# Designing a nanobody against an Spx/MgsR family protein

The target is an Spx/MgsR family RNA polymerase-binding regulatory protein from Myxococcota.

Target sequence: MPKATLYWKSTCTSCRDARSALRDKGVAVDEINYAKSGLDEATVRAIVTAVGSVAAVLNTRHAIAKEQGWGEMPPSVDEFCRAASEEVNLLRRPILLRGKTILVGFDKSNRDRWAALD

Starting nanobody (VHH), numbered sequentially rather than by an antibody scheme: EVQLVESGGGLVQPGRSLTLSCAASGFTVSDSLTGWYRQAPGKQRELVAAIVKKRTKYADSVKGRFTISRDNAKNSIYLQMNSLRPEDTALYYCAKIGMKLENYNYYDEAAYWGQGTQVTVSS

Structure prediction before any mutation:
Amino acid sequence: MPKATLYWKSTCTSCRDARSALRDKGVAVDEINYAKSGLDEATVRAIVTAVGSVAAVLNTRHAIAKEQGWGEMPPSVDEFCRAASEEVNLLRRPILLRGKTILVGFDKSNRDRWAALD
Amino acid sequence: EVQLVESGGGLVQPGRSLTLSCAASGFTVSDSLTGWYRQAPGKQRELVAAIVKKRTKYADSVKGRFTISRDNAKNSIYLQMNSLRPEDTALYYCAKIGMKLENYNYYDEAAYWGQGTQVTVSS
């Protein structure tokens, strides 16, 4: 069984809710709380690589993303990884990676997928 | 109603320049991803240049020769085409470009197209 990795911020309500849901189900999870430390460029790159695109993990509501038009025309992987290592709120949250299972964000649109984890 | 009206096409000799214009209505160009596509006979339509906010992107085949710009007051976008080559011959379309979030495929399909303006580069 592949181990699950959860990237979460303890200061974020949806992240805490996702973490609680995983713990209630007893899912074995490597929890990475980046609320204080942020994420370094190499870690952001690993997340983007695992998910498959910048667009899938980009927080388009962030002021930098709006000013630069990144929602319409995403930055390169290198540019995003550098920016998110300096401003981690550019990364959508939480992110769960477990083998081929990828969950980004915890909201009404994907709550059934989170609930289906065993 | 979104409309895009291209103009400025024509027959030009290789090495010459041409400026294409696109008057947009029904949306604000400064707030949108817009650009130019072209389609040569027998080929798929391809993105030539795009602009959003302060950022531009170009197809490799035109980089350094073509420049996209816009005039927010006139709600228009332009394509300056320098050092034209026979392979630039195509029908050129102005577009308001959409992104399909469900497949994360950028530039797949423009949301709205103009009628196109023909550019022919020939001796």
């Amino acid at each position: 069984m592949p181990k699950a990795t959860l990237y979460w911020k303890s200061t974020c309500t949806s992240c805490r809710d996702a973490r609680s849901a995983l713990r209630d189900k007893g899912v074995a999870v490597d929890e990475i709380n980046y609320a204080k430390s942020g994420l370094d460029e190499a870690t952001v790159r690993a997340i983007v690589t695992a998910v498959g695109s910048v667009a899938a993990v980009l927080n388009t509501r962030h002021a930098i993303a709006k000013e630069q038009g990144w929602g319409e025309m995403p930055p390169s992987v290198d540019e995003f990884c550098r920016a998110a290592s300096e401003e981690v709120n550019l990364l959508r949250r939480p992110i769960l990676l477990r083998g081929k299972t990828i969950l980004v964000g915890f909201d009404k649109s994907n709550r059934d997928r989170w609930a289906a984890l065993d | 109603e979104v409309q895009l009206v291209e103009s400025g096409g024509g027959l030009v000799q290789p090495g010459r320049s041409l400026t294409l214009s696109c008057a947009a209505s029904g949306f604000t160009v400064s707030d949108s991803l817009t650009g130019w596509y072209r389609q040569a006979p027998g080929k798929q339509r391809e993105l030539v240049a795009a602009i959003v906010k302060k950022r531009t992107k170009y197809a490799d085949s035109v980089k350094g020769r073509f420049t996209i710009s816009r005039d927010n007051a006139k709600n228009s976008i332009y394509l300056q085409m320098n050092s034209l080559r026979p392979e630039d011959t195509a029908l050129y379309y102005c577009a308001k470009i959409g992104m399909k979030l469900e497949n994360y495929n950028y530039y797949d399909e423009a949301a709205y197209w103009g009628q196109g303006t023909q550019v022919t580069v020939s001796s």

All structures and binding effects here are computed predictions, and none should be taken as an experimental result.

## Trial 1: K53->H

K53->H, in the binder's CDR2, comes out behind the starting design in the prediction. The lysine rests against target Q68, whereas the histidine variant cannot be placed reliably on the target. A short, mostly neutral ring may be a poor replacement for a long, charged chain. The starting design remains the template, meaning the best design so far, on which each substitution is made and against which it is judged.

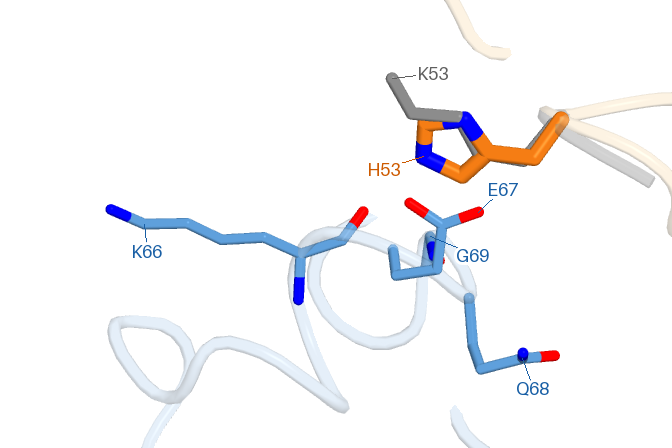
Binder K53->H laid onto the template's pose near target K66, E67, Q68 and G69, with the old side chain gray, the new one orange and target residues blue. Here and below, any dashes link polar atoms that lie close in one sampled model; some don't hold up in repeat predictions, and the text doesn't count them.

## Trial 2: T56->L

The calculation disfavors T56->L in CDR2. The threonine only grazes target M73, and with leucine there is no dependable binding arrangement. So marginal a contact hardly explains the loss, though the small, beta-branched residue might help shape the loop.

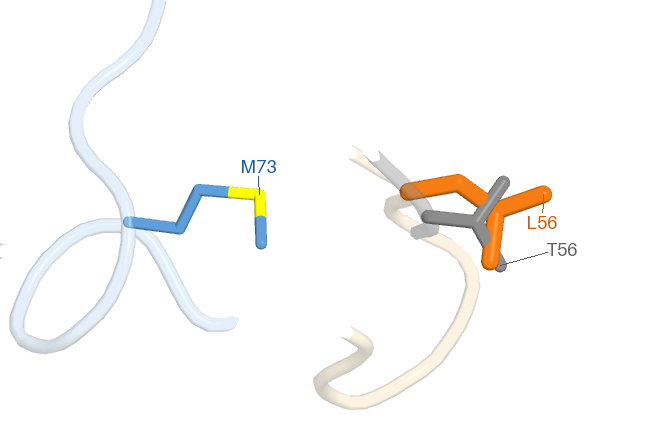
Binder T56->L beside target M73.

## Trial 3: K53->N

K53->N falls behind in the prediction. Where lysine lay against target Q68, asparagine leaves the binder's placement uncertain. Asparagine is polar but short and uncharged, which suggests that polarity alone is not enough at this CDR2 position.

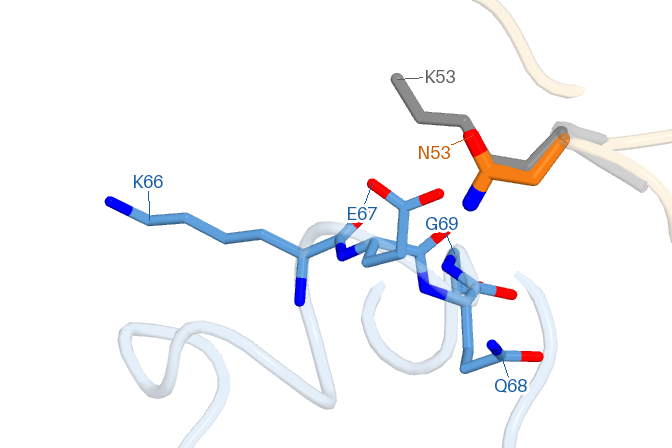
Binder K53->N overlaid on the template's pose, with target K66, E67, Q68 and G69.

## Trial 4: V52->T

V52->T, also in CDR2, is disfavored by the calculation. Valine fits against target G69 and M73, while the threonine variant yields no trustworthy complex. The two side chains have nearly the same shape, so the likely cost is putting a hydroxyl where a methyl group suits the nonpolar surroundings.

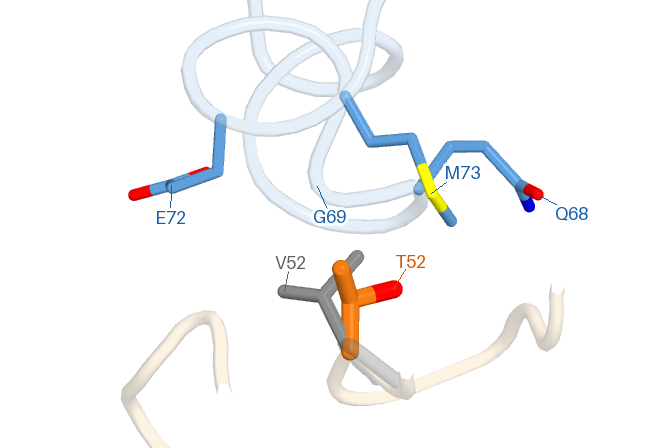
Binder V52->T laid onto the template's pose among target Q68, G69, E72 and M73.

## Trial 5: K53->L

With K53->L, the design comes out behind in the prediction. Leucine could in principle mimic the hydrocarbon stretch of lysine beside target Q68, but the variant finds no convincing position. Histidine, asparagine and leucine all give up reach and a full positive charge, and either could matter.

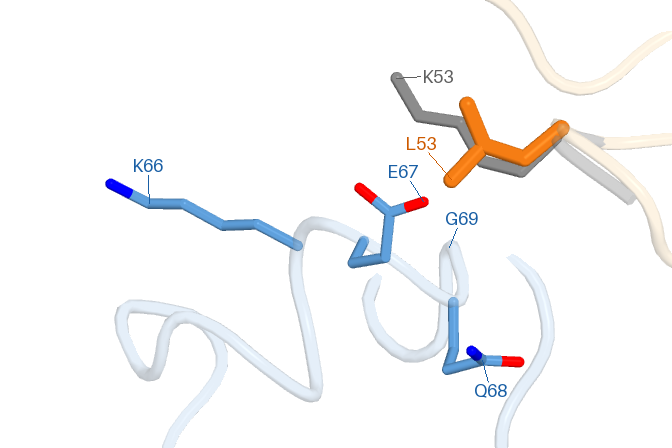
Binder K53->L superimposed on the template's pose near target K66, E67, Q68 and G69.

## Trial 6: A111->Q

A111->Q, in CDR3, comes out ahead in the prediction. Neither alanine nor glutamine touches the target consistently, although binder L33 gains a contact with target M73. The benefit is presumably indirect, perhaps through the conformation of CDR3 or a better match to solvent. Q111 is carried into the template.

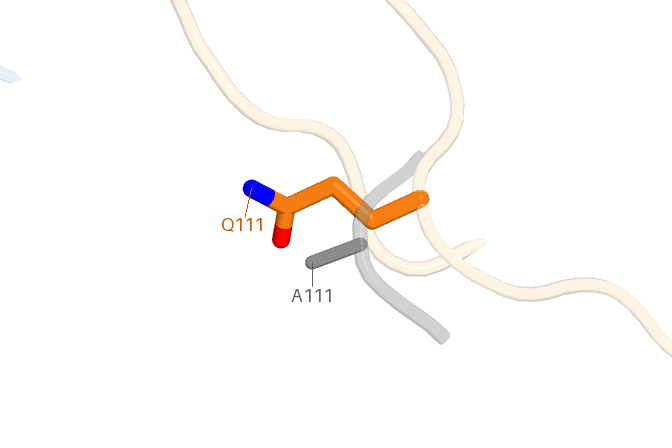
Binder A111->Q, with no target residue close enough to draw.

## Trial 7: R55->Q

The calculation strongly disfavors R55->Q. This CDR2 arginine hydrogen-bonds to the backbone of target Q68, M73 and P74 while lying against Q68, W70 and M73. With glutamine, the binder has no reliable placement. Arginine's broad guanidinium group can donate to several backbone carbonyls at once, an arrangement that a shorter amide probably cannot reproduce.

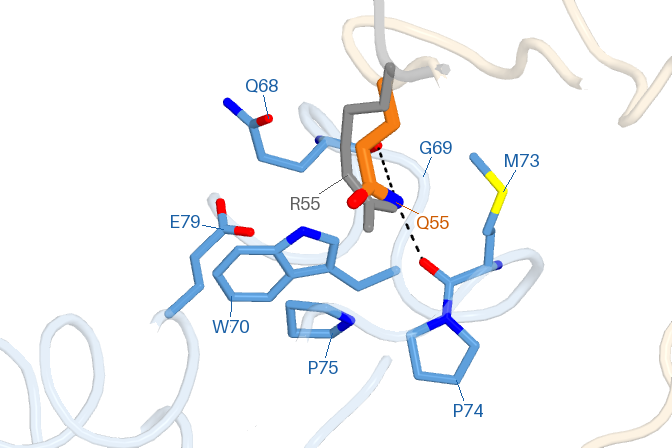
Binder R55->Q with target residues including Q68, W70, M73 and P74.

## Trial 8: L33->K

In CDR1, L33->K comes out behind in the prediction. Leucine contacts target E72 and M73 in the template, and the lysine variant's docking is uncertain. A positive charge near a glutamate looks attractive on paper, but the useful contact may be with the hydrocarbon portion of that residue.

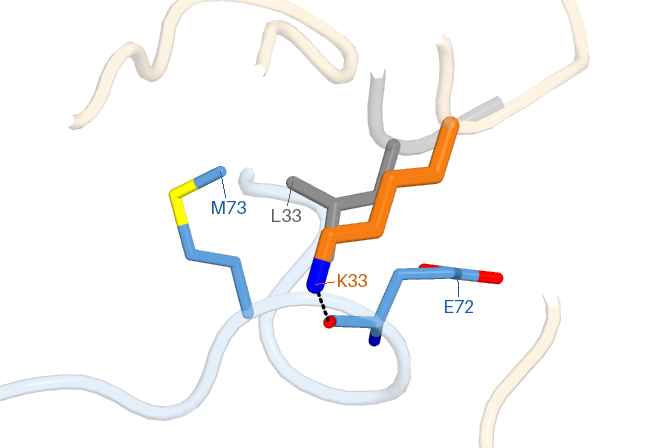
Binder L33->K next to target E72 and M73.

## Trial 9: D108->W

D108->W, in CDR3, comes out far ahead in the prediction. Aspartate has no lasting contact with the target, whereas tryptophan hydrogen-bonds to the backbone of target E72 and lies against M73. An indole seems well matched here, offering both an NH donor and a broad face for methionine.

Other CDR3 residues also engage: binder M99 meets target E72, binder L101 meets target A55, and binder Y104 meets target V51. Binder L33 gives up its contact with target M73. The gain may therefore reflect a better seating of the whole loop. W108 joins Q111 in the template.

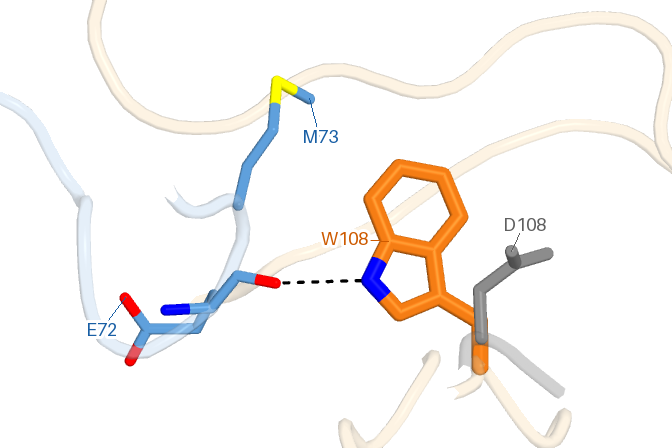
Binder D108->W alongside target E72 and M73.

## Trial 10: Q111->D

Q111->D comes out about level with the template. Neither side chain makes a persistent target contact, and this CDR3 position appears to accept an acid as readily as an amide. The template keeps Q111.

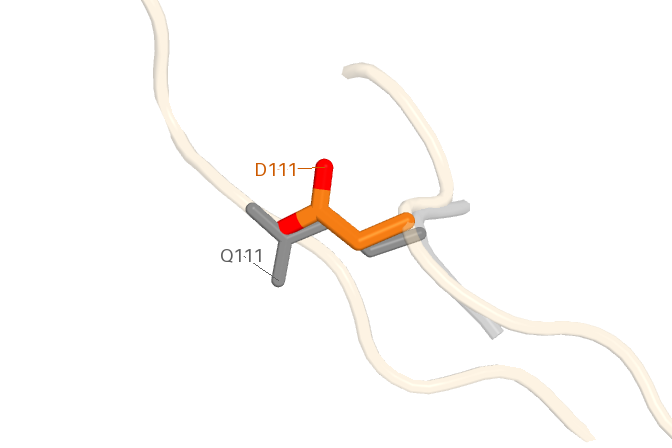
Binder Q111->D, with no target residue near enough to be shown.

## Trial 11: R55->I

R55->I lands far behind in the prediction. Isoleucine touches target G69 and M73, but its side chain cannot make arginine's hydrogen bonds to the target backbone, and the binder shifts. Binder K53 leaves target Q68 for a salt bridge with E72, and binder L101 reaches target S53. Meanwhile, binder L33 and V52 lose target E72 and G69, respectively.

Together with the glutamine result, this suggests that R55 holds the binder in register, and that a new salt bridge is poor compensation.

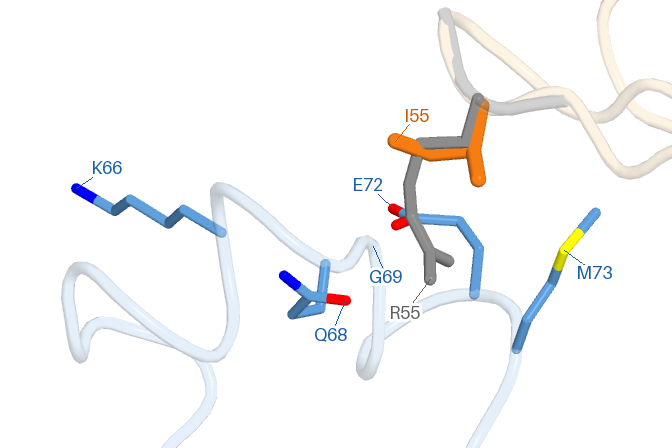
Binder R55->I, with the old binder laid onto the new pose near target K66, Q68, G69, E72 and M73.

## Trial 12: K53->L

K53->L, now made on the template carrying W108 and Q111, is strongly disfavored by the calculation. Leucine keeps the contact with target Q68, but binder R55 loses its hydrogen bond to that residue's backbone and its packing against target M73. Part of lysine's job may thus be to keep the neighboring arginine positioned, which would also fit the earlier substitutions here.

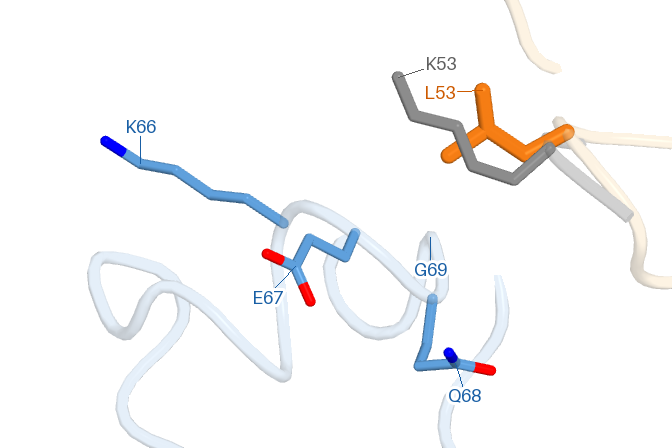
Binder K53->L facing target K66, E67, Q68 and G69.

## Trial 13: L101->K

The prediction is essentially unchanged by L101->K in CDR3. Leucine's contact with target A55 disappears, and lysine finds no regular partner. Binder Y104 gains a hydrogen bond to the backbone of target V104, binder Y106 trades target P74 for A56, and binder M99 loses target E72. These changes seem to cancel, and L101 stays.

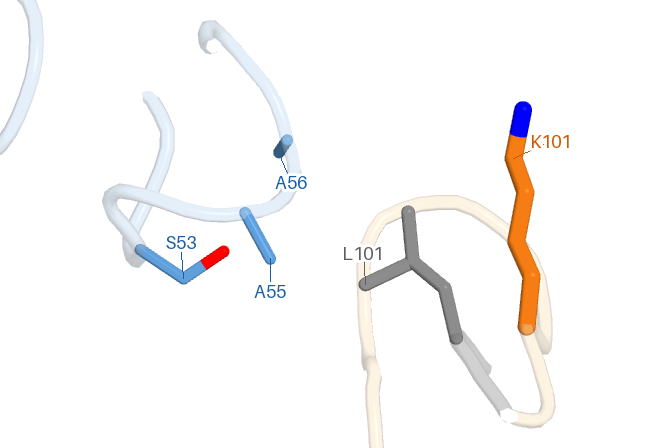
Binder L101->K near target S53, A55 and A56.

## Trial 14: L33->R

L33->R comes out far behind in the prediction. Leucine sits against target E72, while arginine leaves the complex poorly defined. Both lysine and arginine have now lost ground beside this glutamate, suggesting that the spot suits a compact hydrophobic residue better than a long cation.

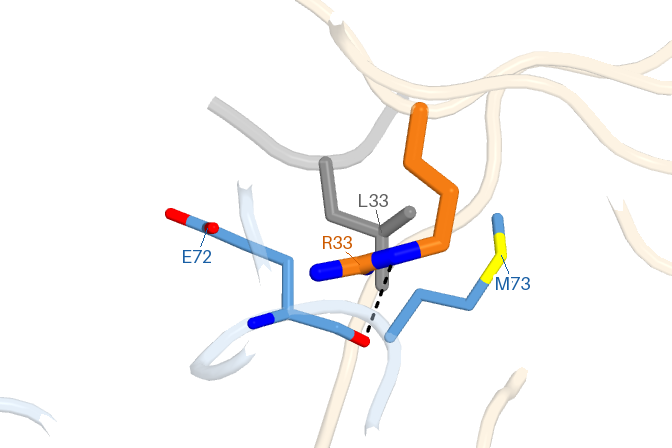
Binder L33->R beside target E72 and M73.

## Trial 15: K57->R

K57->R, in CDR2, is neither favored nor disfavored by the calculation. Lysine only brushes target M73, and arginine makes fuller contact with it. The charge is conserved and the extra packing apparently adds little, so the template retains K57.

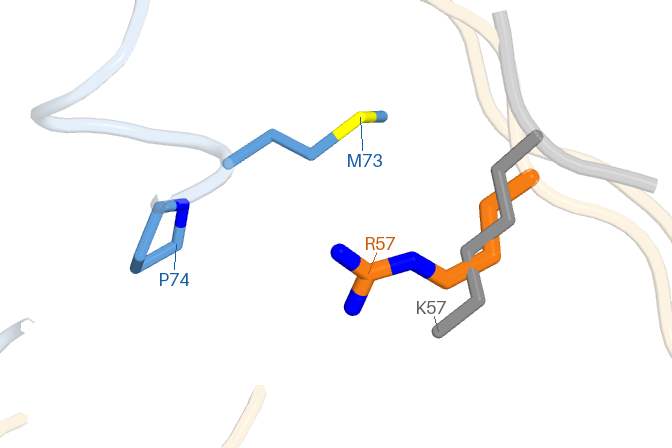
Binder K57->R with target M73 and P74.

## Trial 16: Y106->D

The calculation favors Y106->D in CDR3. Tyrosine lies against target A55 and P74. Aspartate keeps the former contact, drops the latter and adds a hydrogen bond to target S53. Binder Y104 releases its own backbone hydrogen bond to that serine and gains a bond to the backbone of target V104.

A small carboxylate is a good acceptor for serine, and it may free the nearby tyrosine to engage the target's strand. D106 enters the template.

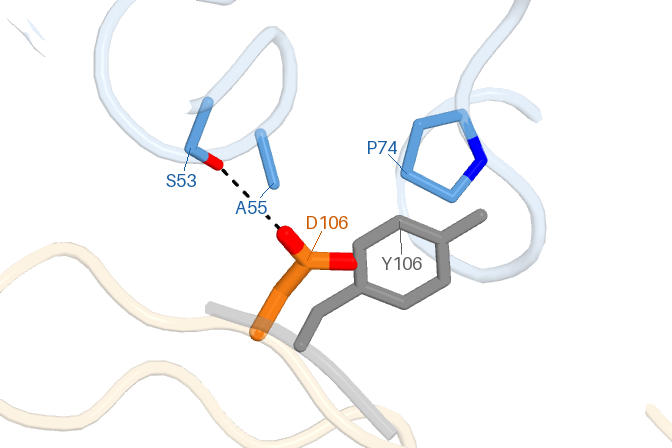
Binder Y106->D among target S53, A55 and P74.

## Trial 17: M99->P

M99->P puts the design far behind in the prediction. The CDR3 methionine touches target E72, while proline has no consistent contact. Binder L101 also loses target A55 and A56, and binder Y104 no longer rests against target I102, although binder L33 regains target M73. Proline restricts the backbone and removes its NH, so a distorted loop is a plausible cause of these wider losses.

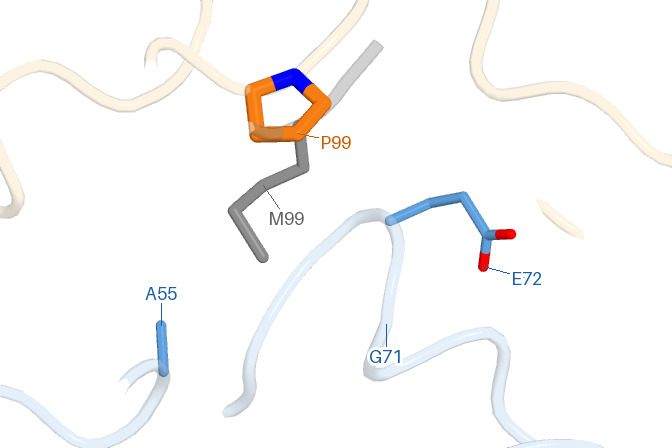
Binder M99->P near target A55, G71 and E72.

## Trial 18: Y104->Q

Y104->Q, in CDR3, comes out roughly even in the prediction. Tyrosine contacts target A56, I102 and V104, and hydrogen-bonds to target R113 and the backbone of I102 and V104. Glutamine instead touches target V51 and A56, and bonds through its own backbone to target S53. Binder D106 loses its bond to that serine, and binder K57 loses target M73. The contacts do not explain why so much rearrangement costs so little. Y104 is kept.

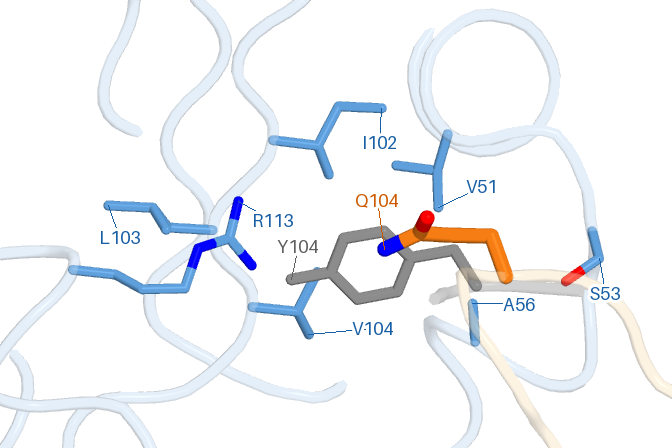
Binder Y104->Q with target residues including V51, S53, A56, I102, V104 and R113.

## The final design

The best design is the template from trial 16, carrying Y106->D + D108->W + A111->Q. It comes out far ahead of the start in the prediction, and its interface is modelled with confidence.

Final sequence: EVQLVESGGGLVQPGRSLTLSCAASGFTVSDSLTGWYRQAPGKQRELVAAIVKKRTKYADSVKGRFTISRDNAKNSIYLQMNSLRPEDTALYYCAKIGMKLENYNDYWEAQYWGQGTQVTVSS

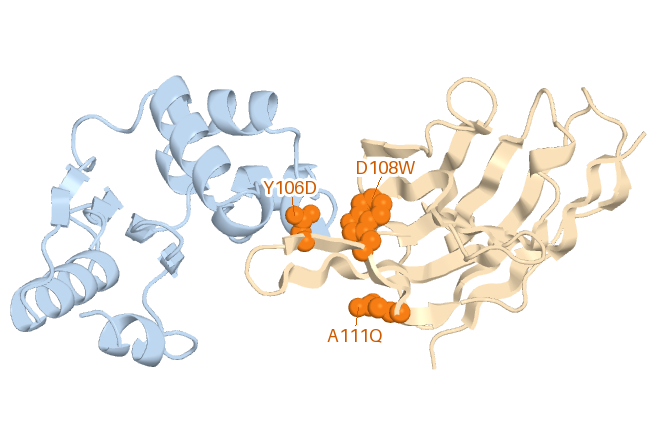
The whole final complex, with the target pale blue, the binder pale orange and side chains that differ from the start as orange spheres.

## What this target wants from a binder

The predictions favor a binder anchored on the target segment from Q68 to P74. Binder position 55 calls for arginine to bond with that backbone, supported by lysine at 53 and nonpolar residues at 52 and 33, here valine and leucine. Tryptophan at binder 108 gives the largest predicted gain, pairing a hydrogen bond to the target backbone with packing against target M73.

Elsewhere in CDR3, the calculation prefers aspartate to tyrosine at 106, opposite target S53, and glutamine to alanine at 111, away from the interface. There is some latitude in the binder: R57, K101, Q104 and D111 are each tolerated individually, without a predicted gain.

The substitutions to avoid, on these predictions, are those that replace binder R55 or K53 with shorter, neutral residues, add a hydroxyl at 52, or put leucine at 56 or proline at 99. A positive charge at binder 33 is also disfavored, despite the nearby target E72.